The target is the COX assembly mitochondrial protein of Triparma laevis, or possibly one domain of it: MSSAADRKDTGRDGRLNYSNQAEHALRKELSEIAKTACKENSVALGDCARKEGILVVFKCRKEKDALNSCLNVFTNEKAFEEYKQKRALELSQK

The starting nanobody, numbered sequentially along its chain, is: EVQLVESGGGLVQPGGSLRLSCTTSTSILRLIIMGWYRQAPGKQRELVASITISGFAIYADSMKGRFTISRDNARNTVFLEMNNLTTEDTAVYYCNALAVRRRSPLQDYWGQGTQVTVSS

This is the structural model for those sequences.
């Protein structure tokens, strides 16, 4: 009958917990933000790809690397944690 | 070094309207979320509205329908249109941005605030 219900573990975490669905939605939002913020790099890669065709892998590495570097600024795990905390705070204050 | 500058506050009568704006002169920030918070005397700061660089907006429930947030990404400017104001809207309104500076971590930046007073 008795279970060791332990409310202290939840309180000790102190972190906001999201469902898997909510985290997926937030990652999608952050991905859209990253795409918008890195649009210049995306356009540059696209222009290079149209110029070089099937040689894009060899001829457009600089453009690919610049885009990936830009996107990673927004989508790395540290950035996602900061984004989650910001959005959680905003939603709690609605 | 980074400053968000609000404008458009002032005194208005109940039922009136105001338009707040906030901008920064520096181009080194990418402003991921811009928004407005307010703080009335003796109260905690609360969200009014925010909008992402992609255009997704969130409003506090009490402001929905009366306030509109928008942004001009090319000018790093956010606007708050406030309609049908009441005395309960009297507060200092703060601009806020969650931003990245080149490759630095995401950080919050705050303006100094602009006073909005709704009074007969």
């Amino acid at each position: 009958m008795s279970s060791a219900a332990d409310r202290k573990d939840t309180g000790r975490d102190g972190r906001l917990n999201y469902s898997n669905q909510a985290e997926h939605a937030l990652r999608k939002e952050l991905s859209e933000i990253a795409k918008t913020a890195c649009k210049e790099n995306s356009v540059a890669l696209g222009d290079c790809a149209r110029k070089e065709g099937i040689l894009v892998v060899f001829k457009c590495r600089k453009e690919k690397d610049a885009l990936n570097s830009c996107l990673n600024v927004f989508t790395n795990e540290k950035a996602f944690e900061e984004y989650k905390q910001k959005r959680a705070l905003e939603l709690s204050q609605k | 070094e980074v400053q968000l500058v609000e404008s458009g506050g002032g005194l208005v009568q109940p039922g009136g309207s105001l338009r707040l704006s906030c901008t920064t002169s520096t181009s080194i920030l990418r402003l991921i979320i811009m928004g407005w918070y307010r703080q009335a005397p003796g109260k905690q700061r609360e969200l009014v509205a925010s909008i992402t660089i992609s255009g997704f907006a969130i409003y506090a429930d009490s402001m929905k329908g009366r306030f509109t947030i928008s942004r001009d990404n090319a000018r790093n400017t956010v606007f708050l249109e406030m309609n049908n104001l009441t005395t309960e809207d009297t507060a200092v309104y703060y601009c806020n941005a969650l931003a990245v500076r080149r490759r630095s971590p995401l950080q919050d930046y705050w303006g100094q605030g602009t006073q909005v007073t709704v009074s007969s």

Every structure and every effect on binding described here is computed, and none is measured in a laboratory.

How would histidine in place of Asn96 and glutamate in place of Asp108, both in the binder's CDR3, change the interaction with the target? They are predicted to weaken it greatly. The original pair holds target Lys86, Asn96 by a hydrogen bond and Asp108 by a salt bridge, whereas the variant has no reliable pose. Glutamate keeps the charge, so charge alone seems insufficient.

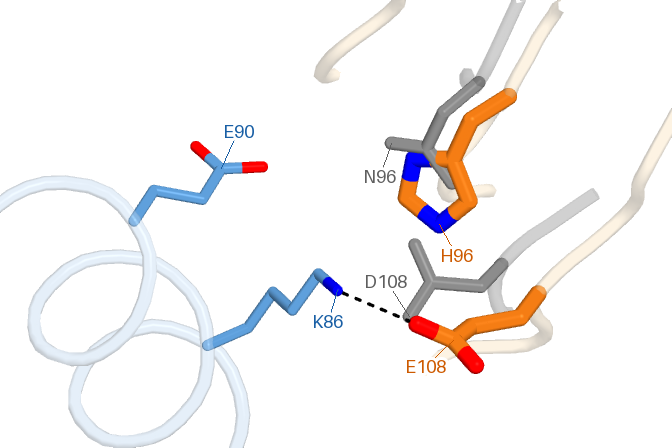
Histidine in place of Asn96 and glutamate in place of Asp108, with old side chains gray, new ones orange, and target Lys86 and Glu90 blue. Only one of the repeated predictions is pictured each time, with dashes for its possible hydrogen bonds; the discussion ignores those that don't recur across predictions.

Does a variant with serine in place of Ile33 in CDR1 and valine in place of Thr52 in CDR2 show enhanced affinity? No, predicted affinity is sharply diminished. Binder Ile33 normally rests on target Tyr83, and Thr52 on the target's own Ile33. The variant cannot be placed with confidence, perhaps because serine offers the aromatic ring too little nonpolar surface.

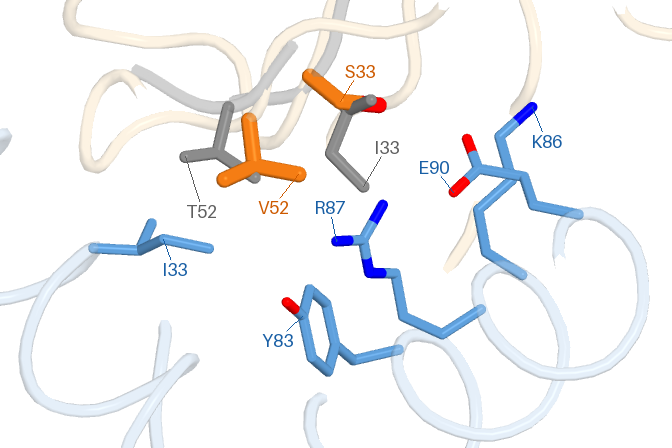
Serine in place of Ile33 and valine in place of Thr52, overlaid on the earlier pose near target Ile33 and Tyr83.

Do leucine in place of Ile58 in CDR2 and glycine in place of Pro105 in CDR3 leave binding intact? Yes, and they are predicted to improve it. Ile58 lies against target Arg87 and Lys94, while leucine meets Glu90, Leu91 and Lys94. Glycine only grazes the target, but its flexibility may permit the new backbone hydrogen bond from neighboring Leu106 to target Glu82. This variant becomes the template, the design that receives further edits.

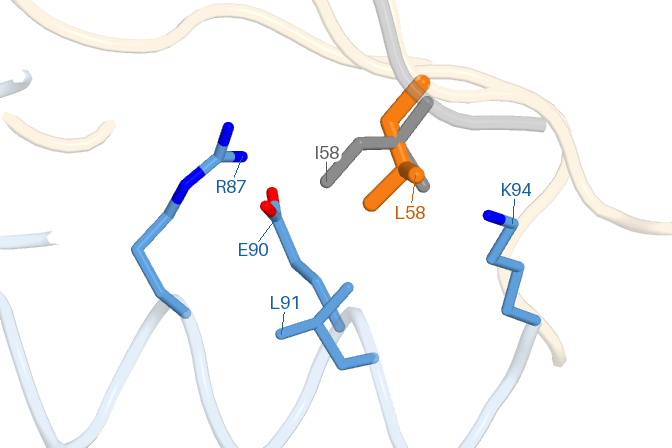
Leucine in place of Ile58, beside target Arg87, Glu90, Leu91 and Lys94.

How would leucine in place of binder Ile33 and valine in place of Leu106 change the interaction? The prediction is that they would weaken it. Position 33 keeps target Arg87 but trades Tyr83 for Lys86, and valine keeps target Glu82 but gives up Ala79 and Tyr83. Both edits withdraw from Tyr83, a plausible cause.

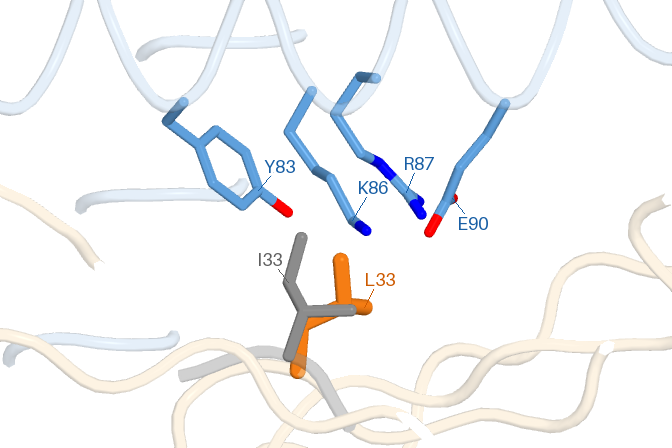
Leucine in place of binder Ile33, beside target Tyr83, Lys86 and Arg87.

Does a variant with serine in place of Phe56 in CDR2 and alanine in place of Leu106 show enhanced affinity over the template? Yes, modelled affinity is enhanced, and both edits are kept. Position 56 hardly meets the target either way. Alanine retains only the packing against target Glu82, but binder Leu98 now reaches that residue too, and the Gly105 backbone hydrogen-bonds to target Asn76. A smaller side chain may let CDR3 settle better.

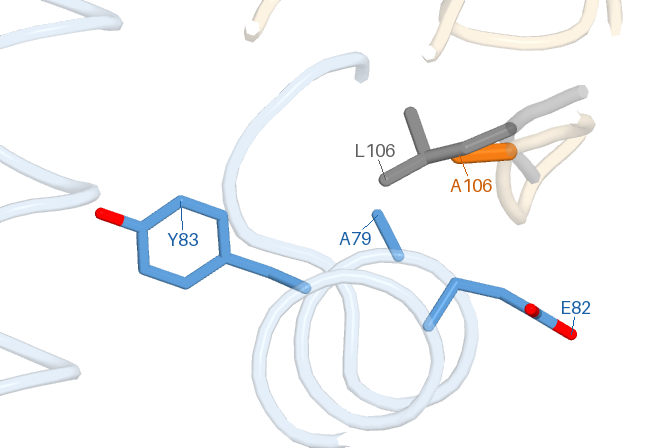
Alanine in place of Leu106, beside target Ala79, Glu82 and Tyr83.

Do lysine in place of Ser54 and valine in place of Ala57, both in CDR2, leave binding intact? No, they severely impair predicted binding. Serine only brushes target Ile33 and Thr36, whereas lysine forms a salt bridge with Glu32; position 57 makes no lasting contact in either form. Elsewhere, contacts with target Asn76, Glu82 and Tyr83 are lost, which may outweigh the new bridge.

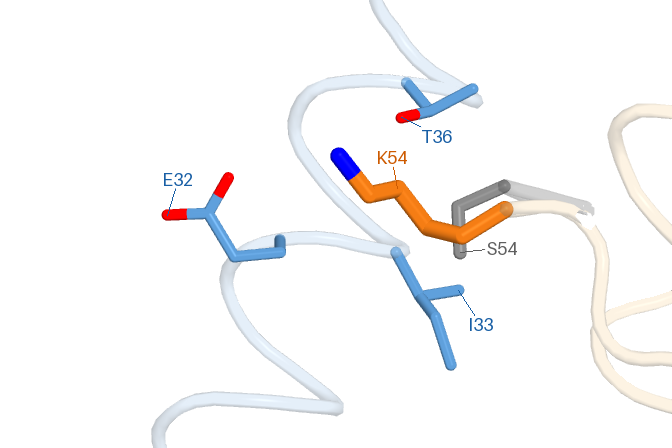
Lysine in place of Ser54, beside target Glu32, Ile33 and Thr36.

How would methionine in place of Ser50 and asparagine in place of Tyr59, again in CDR2, change the interaction? They would be expected to weaken it greatly. Ser50 hydrogen-bonds to target Glu90, and Tyr59 just skims target Lys94. No dependable pose emerges, possibly because methionine adds bulk while removing the hydroxyl that serves the carboxylate.

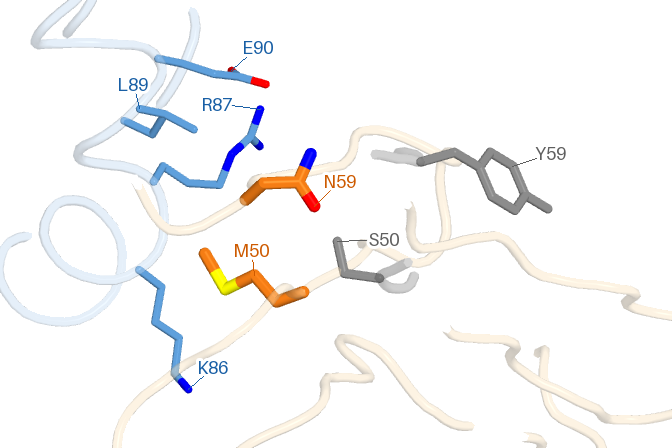
Methionine in place of Ser50 and asparagine in place of Tyr59, with target Lys86, Arg87, Leu89 and Glu90.

Is affinity enhanced with serine in place of binder Ile33 and glycine in place of Leu98? No, computed affinity falls steeply. In the template, the isoleucine covers target Tyr83 and Arg87, and the leucine covers Glu82 and Lys86. Even charged residues have carbon stems to pack against, and stripping away that cover may be why this variant finds no convincing pose.

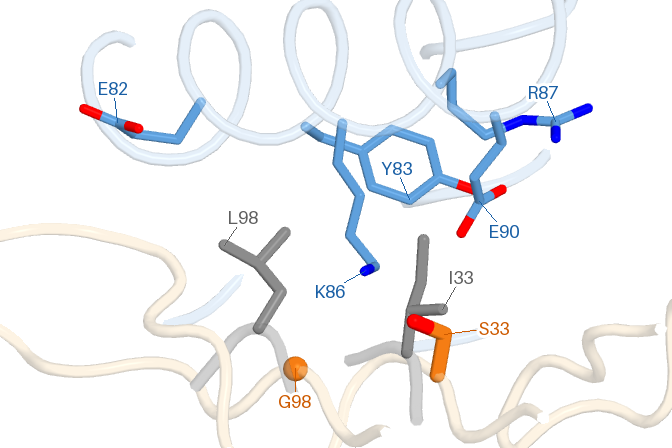
Serine in place of Ile33 and glycine in place of Leu98, with target Glu82, Tyr83, Lys86 and Arg87.

Do phenylalanine in place of Leu29 and proline in place of Ile32, both in CDR1, leave binding intact? No, modelled binding is badly impaired. Position 29 loses its faint touch on target Ala37 and Phe74. Ile32 sits among target Ile33, Phe74 and Tyr83, but proline meets Glu32, Ile33 and Thr36 in a different pose. Its constrained backbone may reshape the loop.

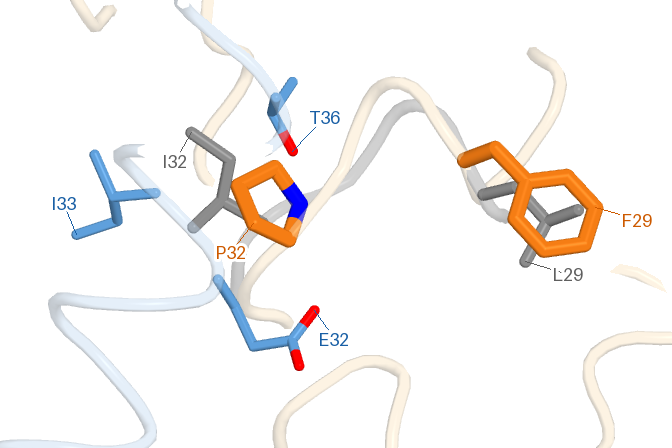
Proline in place of Ile32 and phenylalanine in place of Leu29, with the old binder overlaid on the new pose near target Glu32, Ile33 and Thr36.

How would valine in place of Leu29 and threonine in place of Ser50 change the interaction? They are predicted to weaken it greatly. Valine has no stable contact, while threonine preserves the hydrogen bond to target Glu90 and adds packing there. Yet the binder shifts, losing contacts with target Tyr83 and Glu82 and the hydrogen bond from framework Tyr37 to target Lys86. Either new branched side chain could be responsible.

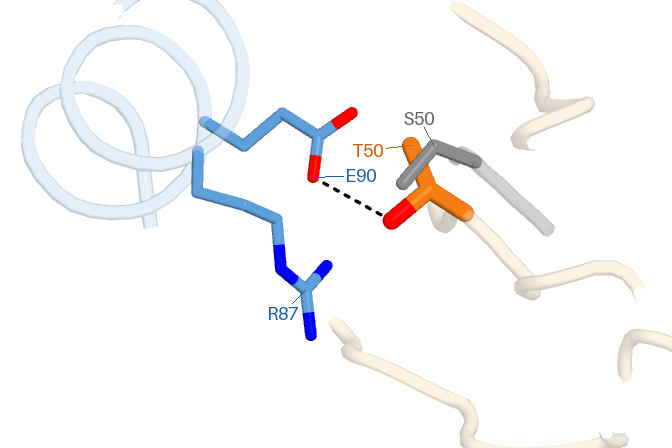
Threonine in place of Ser50, beside target Arg87 and Glu90.

Does a variant with phenylalanine in place of Leu29 and leucine in place of Ala106 show enhanced affinity? No, predicted affinity is much diminished. Phenylalanine stays at the fringe, and position 106 regains its backbone hydrogen bond to target Glu82. However, binder Ile32, Ile33 and Leu98 let go of target Tyr83, Arg87 and Glu82, respectively, suggesting that added bulk disturbs nearby packing.

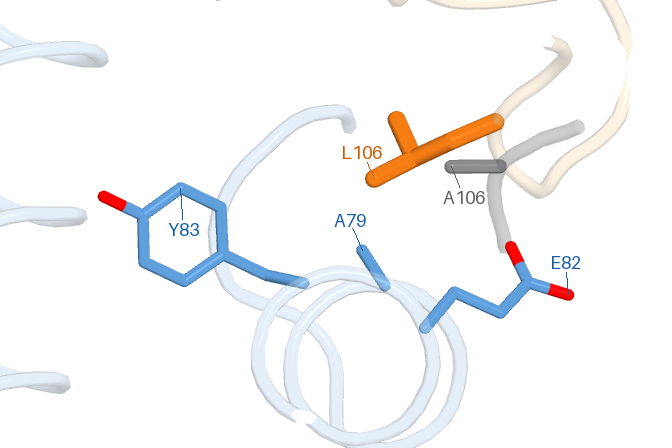
Leucine in place of Ala106, beside target Ala79, Glu82 and Tyr83.

Do isoleucine in place of Leu58 and serine in place of Ala106 leave binding intact? Yes, predicted binding is essentially untouched, and the template stays. Position 58 trades target Glu90 for Arg87, and serine adds hydrogen bonds to target Glu82. Binder Ile32, Tyr37 and Leu98 meanwhile lose contacts, so gains and losses may cancel.

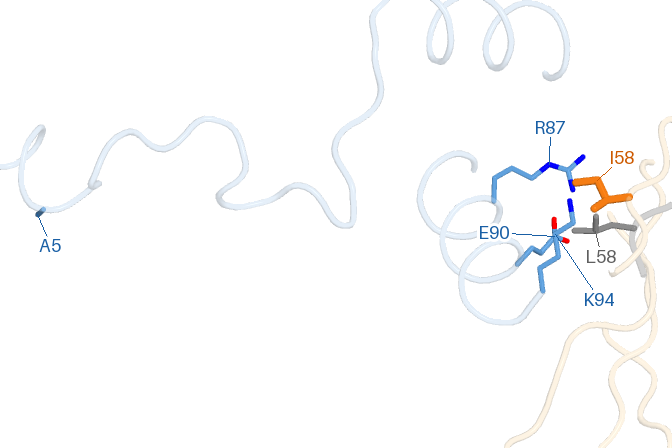
Isoleucine in place of Leu58, beside target Arg87, Glu90 and Lys94.

How would glutamine in place of Thr52 and isoleucine in place of Leu98 change the interaction? As modelled, they would weaken it severely. Thr52 fits against target Ile33 and Leu98 against target Glu82 and Lys86, but the variant's placement is uncertain. Glutamine's length or isoleucine's branching near the backbone might spoil the fit.

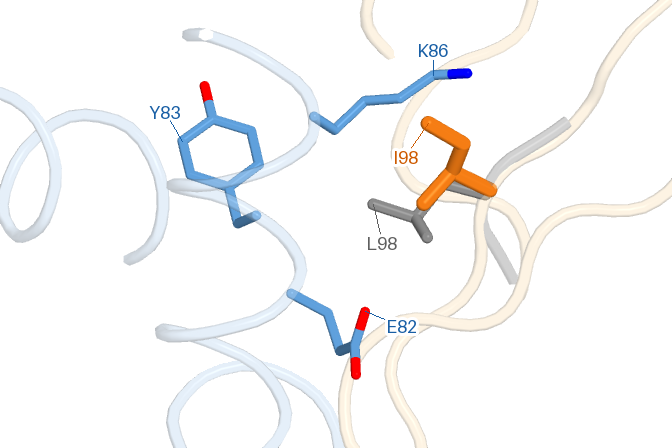
Isoleucine in place of Leu98, overlaid on the template's pose beside target Glu82, Tyr83 and Lys86.

Is affinity enhanced with methionine in place of Ile53 in CDR2 and tyrosine in place of Asn96? No, it is predicted to be far lower. The template sets Ile53 against target Ile33 and Thr36 and bonds Asn96 to target Lys86; the variant has no trustworthy pose. As with histidine earlier, a ring at position 96 may crowd the lysine.

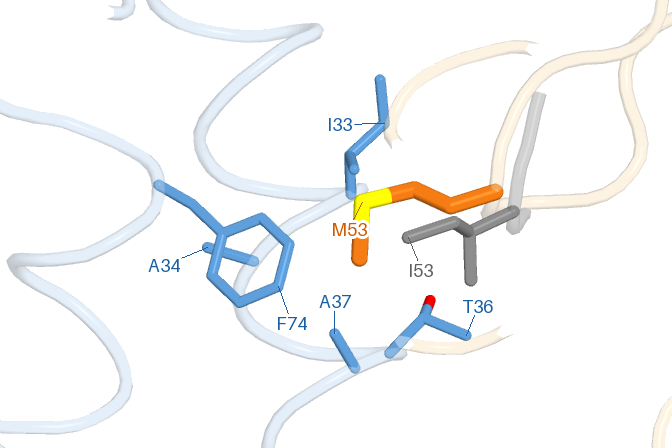
Methionine in place of Ile53, overlaid on the template's pose beside target Ile33, Thr36 and Ala37.

Do leucine in place of Ile53 and serine in place of Arg101 in CDR3 leave binding intact? Yes, and computed binding improves, so both join the template. Leucine keeps target Ile33 and Thr36 and adds Ala37, while position 101 still only grazes target Val73. Binder Ser104 gains a hydrogen bond to target Asn76, and Asp108 packs against target Lys86, although Ile32 leaves target Tyr83. Better nonpolar fit, a resettled CDR3, or both may contribute.

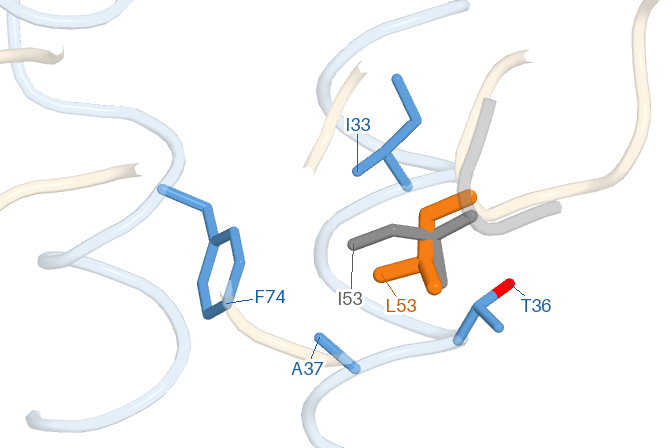
Leucine in place of Ile53, beside target Ile33, Thr36, Ala37 and Phe74.

How would arginine in place of binder Ile33 and lysine in place of Arg102 in CDR3 change the interaction? They would greatly weaken predicted binding. The isoleucine nestles against target Tyr83, Lys86 and Arg87, while Arg102 scarcely reaches target Val73. No reliable pose remains, plausibly because the new arginine brings positive charge to an already positive patch.

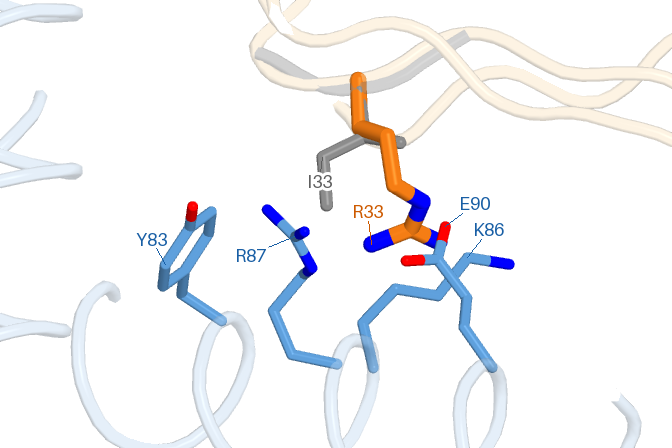
Arginine in place of binder Ile33, overlaid on the template's pose beside target Tyr83, Lys86 and Arg87.

The best design overall carries Leu53, Ser56, Leu58, Ser101, Gly105 and Ala106. It has a confidently modelled interface and is predicted to bind far better than the starting nanobody: EVQLVESGGGLVQPGGSLRLSCTTSTSILRLIIMGWYRQAPGKQRELVASITLSGSALYADSMKGRFTISRDNARNTVFLEMNNLTTEDTAVYYCNALAVSRRSGAQDYWGQGTQVTVSS

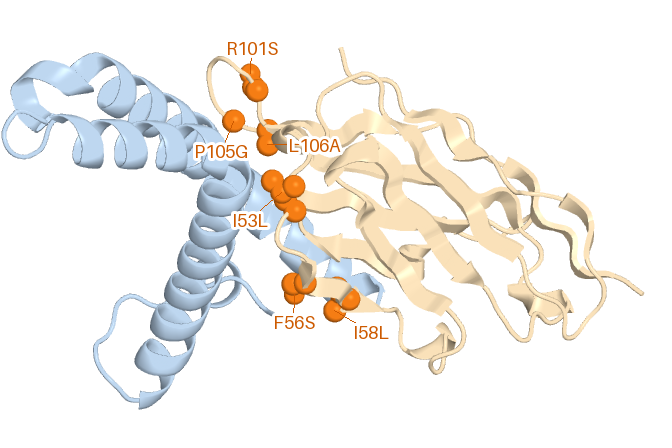
The final complex, with the target pale blue, the binder pale orange and the side chains that differ from the start as orange spheres.

What, then, does this target want from a binder? The predictions favor medium-sized nonpolar side chains against its helices: binder Ile32 on target Ile33 and Phe74, Leu53 on target Ile33, Thr36 and Ala37, and Val100 on target Val73 and Phe74. Binder Ile33 covers target Tyr83, Lys86 and Arg87, with Leu98 also on that lysine, while Leu47 and Leu58 lie against target Glu90. Compact Thr52 adds to the packing on target Ile33.

They also favor precisely placed polar partners: binder Tyr37, Asn96 and Asp108 around target Lys86, and the small hydroxyl-bearing Ser50 at target Glu90. Small residues at binder positions 104 to 106 appear to suit the surface around target Asn76 and Glu82.

The predictions disfavor variants with polar or charged residues at binder position 33, rings at 96, proline at 32, larger side chains at 50, 52 or 54, or replacements for Leu29 or Leu98. Because the edits come in pairs, each preference remains an inference. Even a conservative swap or an added salt bridge is best judged by what happens to the rest of the interface.